# A nanobody against UPF0248 protein DRO23_05000

The target was UPF0248 protein DRO23_05000 from Thermoprotei, or possibly one domain of it.

Target sequence: MKKSAIRETLNRLLWDPKYKHSREHVIEYKHRENSREVIKKIYIKDIISIGGWYIIVKCGEREKVVPFHRITRIISQEGRVLWAKA

Starting nanobody, numbered sequentially along the chain: EVQLVESGGGLVRAGGSLRLSCAASLRGGRYRMLETGWFRQDPGKEREFVAAIDMRSGETSYPDSVKGRFTISKDNARNAVYLQMNNLKPEDTAVYYCAVVVFDRRRRRYEDYWGQGTQVTVSS

Structure prediction before any mutation:
């Protein structure tokens, strides 16, 4: 996985004025629950911070670290795959 | 400030094992550790993700290249994280770095810190 590609994509979707409506795009990431791997979804607008290898997201009333390697896809509100893990 | 010290690297034959340690030195009243990971890098290449652990839940992550061979674990009382590496292969040869994501309560922001790295060399 190219970390710079996903970080650049996230920064563009979150901060570039040309993409301001992109904040309703969905990020899918892997999460383990009771020895099961499930896919969870958050919106771009829920990102609080983008670091060098992670994002911080608001999950309900708590904040969570999601490392880039758990992110599997970014999907537009129209259903297009904007980024996918190789 | 946050300081990470890696140890446990060295030279080992293929099929062997090594255990890496990463000890964090930080002020617990100021910094909260959130996620710790191991990365590795060959000269001239990008750093490769190896393992990560959520410091609260213990949830772990691995890429396919090391899954089943490497195990990350934590010891919150010691602010330490370990990487048990079994069945080592020559392609595992690299400098291994630990990294931690923290919340800095004084600056009220998320930051990450990196160790200086420890060499792992696996001979055929």
């Amino acid at each position: 996985m190219k970390k710079s590609a996903i970080r650049e994509t996230l920064n563009r979707l979150l901060w570039d004025p040309k993409y301001k409506h992109s904040r309703e795009h969905v990020i899918e990431y892997k999460h383990r629950e009771n020895s099961r791997e499930v896919i969870k979804k958050i919106y771009i607008k829920d990102i609080i911070s983008i670091g060098g290898w992670y994002i911080i997201v608001k999950c309900g009333e708590r904040e969570k670290v999601v490392p880039f390697h758990r992110i599997t896809r970014i999907i537009s509100q129209e259903g297009r795959v904007l980024w996918a893990k190789a | 400030e946050v300081q990470l010290v890696e140890s446990g690297g060295g030279l080992v034959r293929a099929g062997g094992s090594l255990r890496l340690s990463c000890a964090a030195s930080l002020r617990g009243g100021r910094y909260r550790m959130l996620e710790t990971g191991w990365f590795r890098q060959d000269p001239g290449k990008e750093r490769e993700f190896v393992a990560a652990i959520d410091m609260r839940s213990g949830e772990t992550s691995y890429p396919d290249s090391v899954k089943g061979r490497f195990t990350i674990s934590k010891d919150n009382a010691r602010n330490a994280v370990y990487l048990q590496m079994n069945n080592l292969k020559p392609e595992d040869t690299a400098v291994y770095y630990c990294a931690v994501v923290v919340f800095d309560r004084r600056r009220r922001r998320y930051e990450d810190y990196w160790g200086q790295g420890t060499q792992v060399t696996v001979s055929s």

All structures and binding changes described here were predicted by computation, not observed in experiments.

## The loops facing target Trp53 and Arg70

The first mutant combined Thr60Asn in the binder's CDR2 loop with Asp112Pro in CDR3. Thr60 had grazed target Arg70, while Asp112 had hydrogen-bonded to target Trp53 and rested against Tyr54. Once both mutations were in the sequence, predicted affinity was lower, and the starting design remained the current lead. Asn60 formed a hydrogen bond to target Arg32, but proline could not supply the one to Trp53, and binder Ser61 lost its bond to Arg70. The losses probably outweighed the gain.

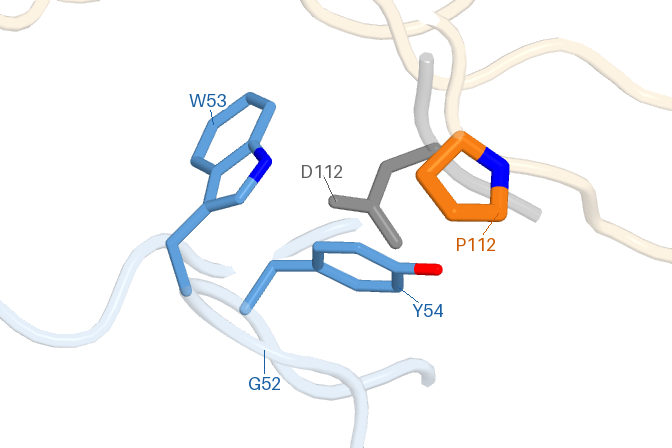
Asp112Pro, with the old side chain in gray, the new one in orange, and target Gly52, Trp53 and Tyr54 in blue. In every panel, a dashed line is a polar contact in that particular model; only those that persist from model to model count as bonds in the text.

Glu35Phe in CDR1 was paired with Asp112Trp, again replacing the hydrogen-bond partner of target Trp53. Glu35 had lain against target Trp53 and Pro67 and formed a salt bridge with Arg70. The computed effect was to weaken binding greatly. No reliable complex emerged, although two added aromatic side chains might have crowded Trp53.

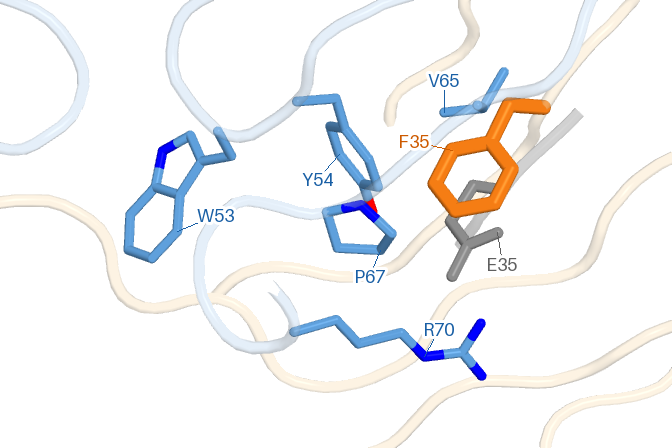
Glu35Phe among target Trp53, Val65, Pro67 and Arg70.

Thr60Leu and Asp112Val put hydrocarbon in place of the polar side chains beside target Arg70 and Trp53, respectively. By prediction, they left the nanobody binding far less tightly. Its placement became uncertain, so the cause was unclear, but valine's side chain could not have accepted a hydrogen bond from the tryptophan ring.

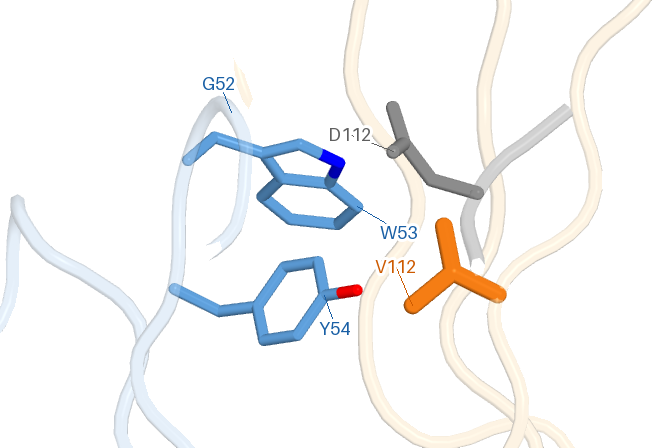
Asp112Val beside target Gly52, Trp53 and Tyr54.

Asp112Val was also combined with Gly37Phe, at a CDR1 glycine that had only brushed target Trp53. This variant showed sharply reduced binding in the model and gave no dependable contacts. Since it shared Asp112Val with the preceding mutant, suspicion fell on the missing aspartate, though the added ring could also have interfered.

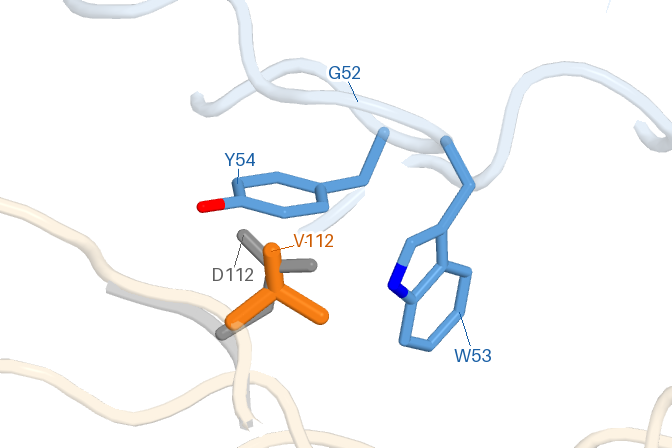
Asp112Val overlaid on the earlier design's pose, with target Gly52, Trp53 and Tyr54.

Thr60Glu, at the edge of target Arg70, accompanied Val101Phe in CDR3, where valine had nestled against target Trp53, Tyr54 and Val65. Following these mutations, the nanobody was expected to bind much less tightly. Phe101 kept the same neighbours, and Glu60 found no lasting partner. Binder Leu34 parted from Val65, and binder Glu59 lost its hydrogen bond to the backbone of target Arg32. The larger ring may have propped the surfaces apart, or the new charge may have disturbed Glu59.

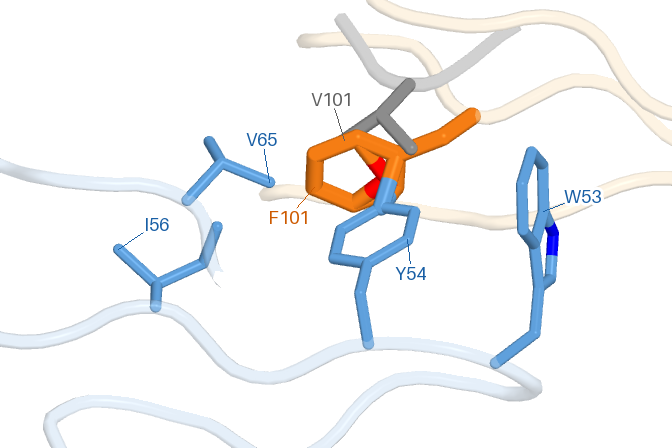
Val101Phe with target Trp53, Tyr54, Ile56 and Val65.

## The rim of the interface

Gly28Leu and Arg30Ser changed CDR1 residues that had no persistent contact with the target. With both in place, predicted affinity was about the same, and neither was kept. The new side chains also stayed clear of the target, which probably explained the indifference, although framework Phe49 picked up a contact with target Lys3.

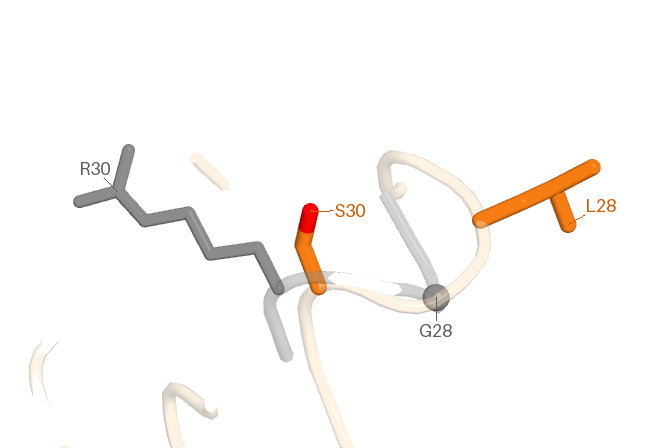
Gly28Leu and Arg30Ser, with no target residue near enough to be drawn.

Ser57Asp altered a CDR2 residue without a regular target partner, and Glu111Pro a CDR3 residue that skimmed target Tyr54. What the pair did to modelled binding was strengthen it, and this mutant became the current lead. Neither new residue engaged the target more closely, but the backbone of binder Tyr110 gained a hydrogen bond to Tyr54. Proline restricts backbone rotation and may have held its neighbour in a suitable conformation, though a contribution from Asp57 could not be excluded.

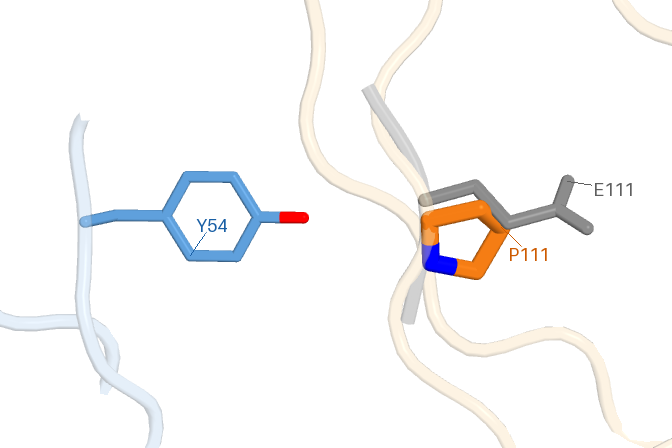
Glu111Pro next to target Tyr54.

## The hydrophobic patch and its charged border

Ala52Asn in CDR2 came with Ala99Arg in CDR3. Ala52 had made no sustained contact, whereas Ala99 had sat against target Trp53. The mutations probably left the nanobody binding far less tightly, according to the calculation. The binder shifted, neither new residue held on to the target, binder Glu35 and Val101 both lost Trp53, and Glu35 also lost target Pro67. A long, charged arginine plausibly did not fit where a methyl group had.

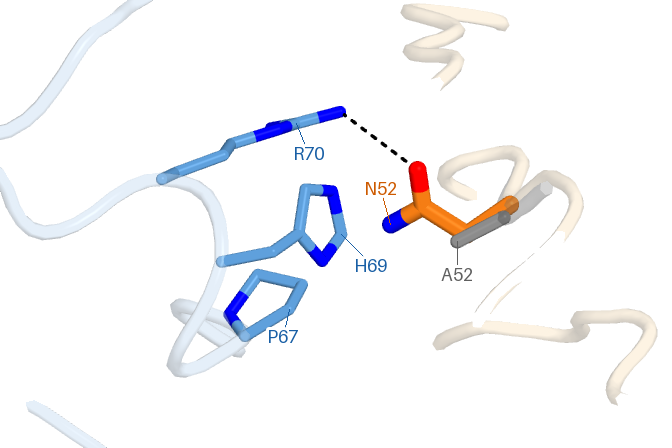
Ala52Asn near target Pro67, His69 and Arg70.

Arg56Tyr and Val101Trp introduced aromatic rings into CDR2 and CDR3. In the current lead, Arg56 hydrogen-bonded to the backbone of target Glu63 despite the nearby positive charge of target Arg62, and Val101 touched Trp53 and Tyr54. The variant showed greatly reduced predicted binding. No trustworthy arrangement was found, but the result, like that with Val101Phe, suggested limited room at position 101.

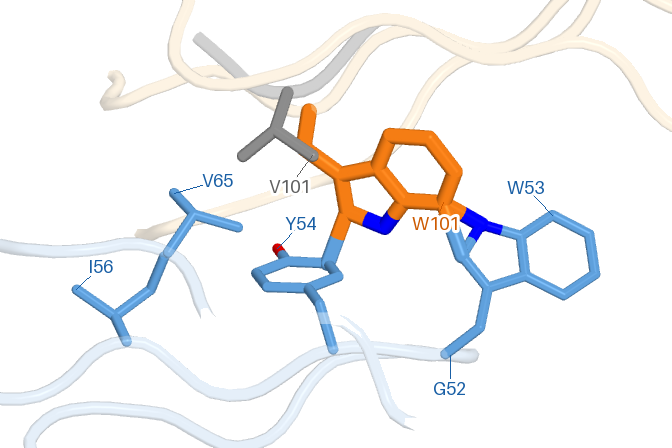
Val101Trp with target Trp53, Tyr54, Ile56 and Val65.

Glu35Trp was tried with Tyr110Trp. Glu35 now lay against target Trp53, Val65 and Pro67, without its original salt bridge, while Tyr110 covered target Ile56 and Glu63 and bonded to Tyr54 through its backbone. After these mutations, the nanobody was predicted to bind less tightly. Both tryptophans retained those contacts and Trp35 also reached target His69, but binder Glu59 lost a hydrogen bond to target His31. The extra bulk may have compromised the fit nearby.

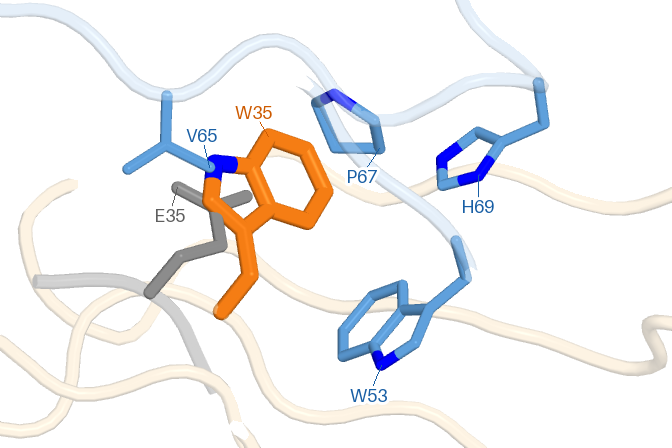
Glu35Trp among target Trp53, Val65, Pro67 and His69.

Leu34Ile reshaped a CDR1 contact with target Val65, and Ser61Glu replaced a CDR2 residue hydrogen-bonded to target Arg70. Once they were introduced, computed affinity was essentially unchanged, and the current lead stood. Ile34 still met Val65. Glu61 exchanged the Arg70 bond for a salt bridge with target Lys30 and contact with His69, but approached the negative charge of target Glu37. Gains and losses, here and elsewhere, apparently cancelled.

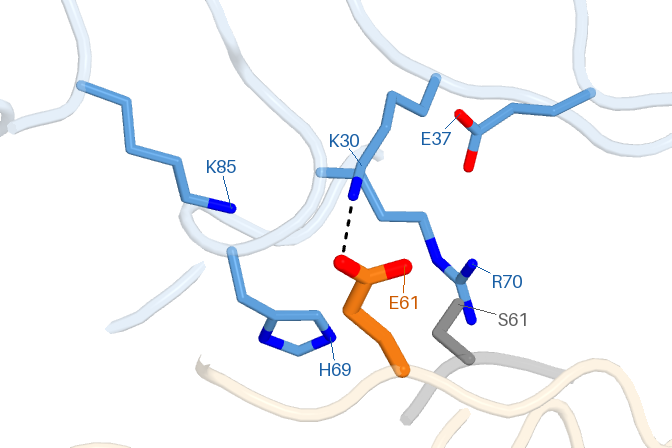
Ser61Glu with target Lys30, Glu37, His69 and Arg70.

Glu35Met and Thr36Val changed adjacent CDR1 residues, the first resting on target Trp53, Val65 and Pro67, the second scarcely reaching Trp53. Their predicted effect was to strengthen binding, and both joined Asp57 and Pro111 in the current lead. Each new residue kept its predecessor's contacts, and binder Ser61 settled against target Arg70. Flexible, uncharged methionine probably suited this nonpolar surface better than glutamate, which is costly to strip of water, and without the bulk of an aromatic ring. Val36 may also have helped.

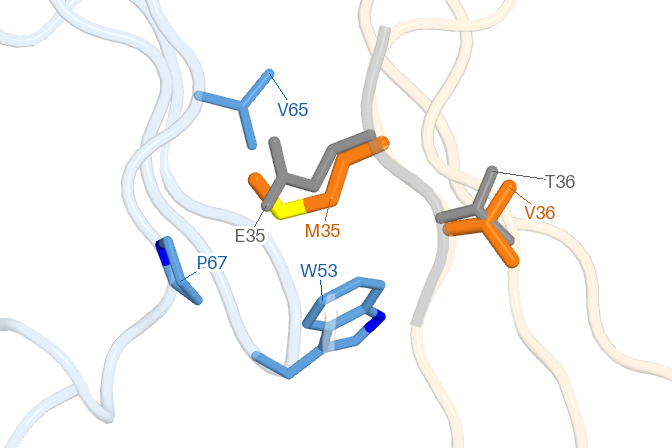
Glu35Met and Thr36Val with target Trp53, Val65 and Pro67.

Leu34Tyr, at the contact with target Val65, was combined with Glu59Val in CDR2. Glu59 had formed salt bridges with target Lys64 and Arg70 and hydrogen bonds to His31 and the Arg32 backbone. In the model, these mutations left the nanobody binding much less tightly. Tyr34 kept Val65, and Val59 still touched Arg32 and Arg70, but the polar network was gone. Removing a carboxylate from this basic cluster seemed the likelier cause.

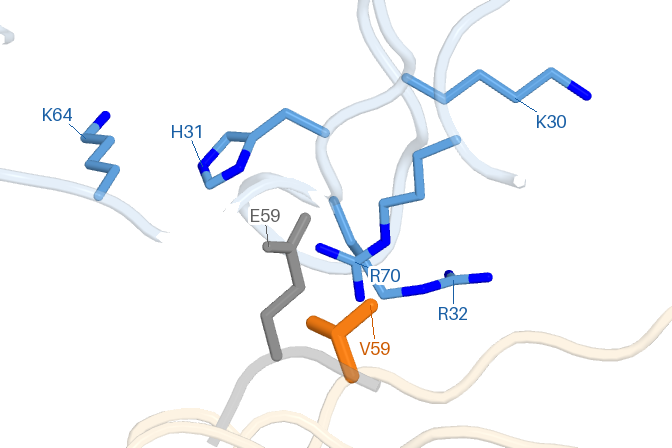
Glu59Val among target His31, Arg32, Lys64 and Arg70.

## CDR3 along target Trp53, Tyr54 and Ile56

Ala99Leu and Asp112Glu lengthened two partners of target Trp53. Ala99 had abutted its ring, while Asp112 had hydrogen-bonded to it and, through the backbone, to Tyr54. The variant showed far weaker computed binding. Both new residues still engaged Trp53, and binder Phe49 and Ala52 now reached it, but binder Val101 and Trp114 lost it. The backbone bonds from positions 110 and 112 to Tyr54 also disappeared. Although chemically conservative, the longer side chains seemed to have displaced CDR3.

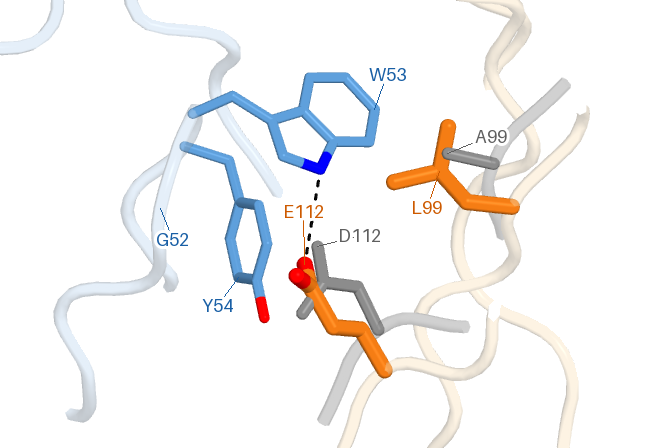
Asp112Glu and Ala99Leu beside target Gly52, Trp53 and Tyr54.

Ser61His and Val101Gln replaced the serine bonded to target Arg70 and the valine lying on target Trp53 and Tyr54. Following these mutations, the nanobody was expected to bind far less tightly. It could not be positioned with confidence, so any explanation was tentative: a longer, polar glutamine may have suited the aromatic surface poorly, or histidine may have disrupted the Arg70 contact.

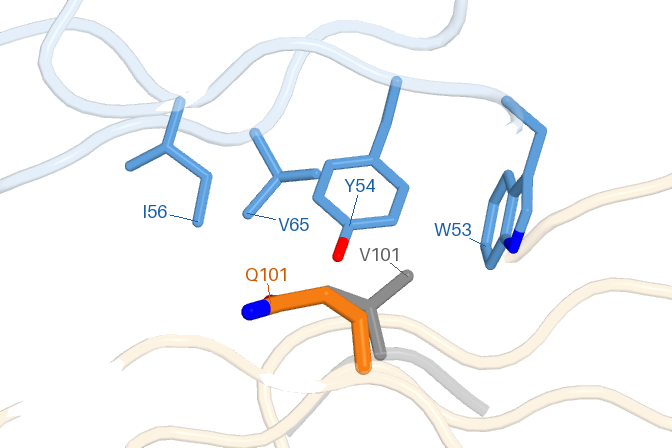
Val101Gln with target Trp53, Tyr54, Ile56 and Val65.

Leu34Ile, beside target Val65, returned with Tyr110Leu, which removed the ring lying over target Ile56 and Glu63. With both in the sequence, predicted affinity was much lower. The two positions kept their contacts and Leu110 added Val65, yet binder Arg56 lost its bond to the Glu63 backbone and binder Glu59 its salt bridge with target Lys64. Leu34Ile had been tolerated alongside Ser61Glu, which hinted that the tyrosine mattered, although its local contacts did not explain why.

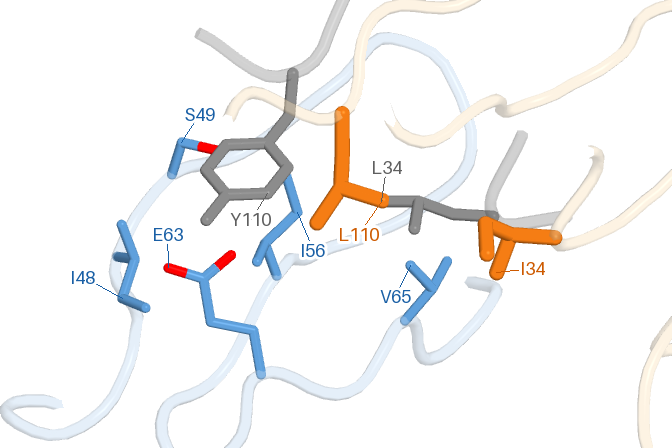
Tyr110Leu and Leu34Ile with target Ile56, Glu63 and Val65.

## The interface as a whole

The best design carried Glu35Met, Thr36Val, Ser57Asp and Glu111Pro, and was predicted to bind far better than the starting nanobody, with a confidently modelled interface.

Final sequence: EVQLVESGGGLVRAGGSLRLSCAASLRGGRYRMLMVGWFRQDPGKEREFVAAIDMRDGETSYPDSVKGRFTISKDNARNAVYLQMNNLKPEDTAVYYCAVVVFDRRRRRYPDYWGQGTQVTVSS

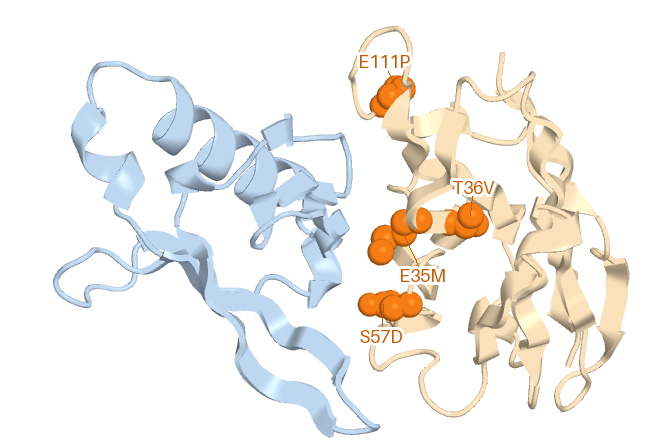
The final complex, with the target in pale blue, the binder in pale orange and the mutated side chains as orange spheres.

The predictions favored a close, largely nonpolar fit around target Trp53, Tyr54, Val65 and Pro67. The binder supplied it with an aliphatic residue at 34, flexible methionine at 35, small Ala99 and Val101, and the framework rings of Phe39 and Trp114. In CDR3, they favored a short hydrogen-bond acceptor, Asp112, for Trp53, tyrosine at 110 over target Ile56 and Glu63, and backbone bonds to Tyr54 on either side of Pro111.

At the basic border, they favored polar partners: binder Glu59 among target His31, Arg32, Lys64 and Arg70, with binder Ser61 also bonding to Arg70, although glutamate was tolerated at 61.

They disfavored mutants that enlarged positions 99 or 101, put an aromatic ring at 35, or replaced Glu59, Tyr110 or Asp112. Because every mutation was tried with a partner, these preferences for individual positions remained inferences.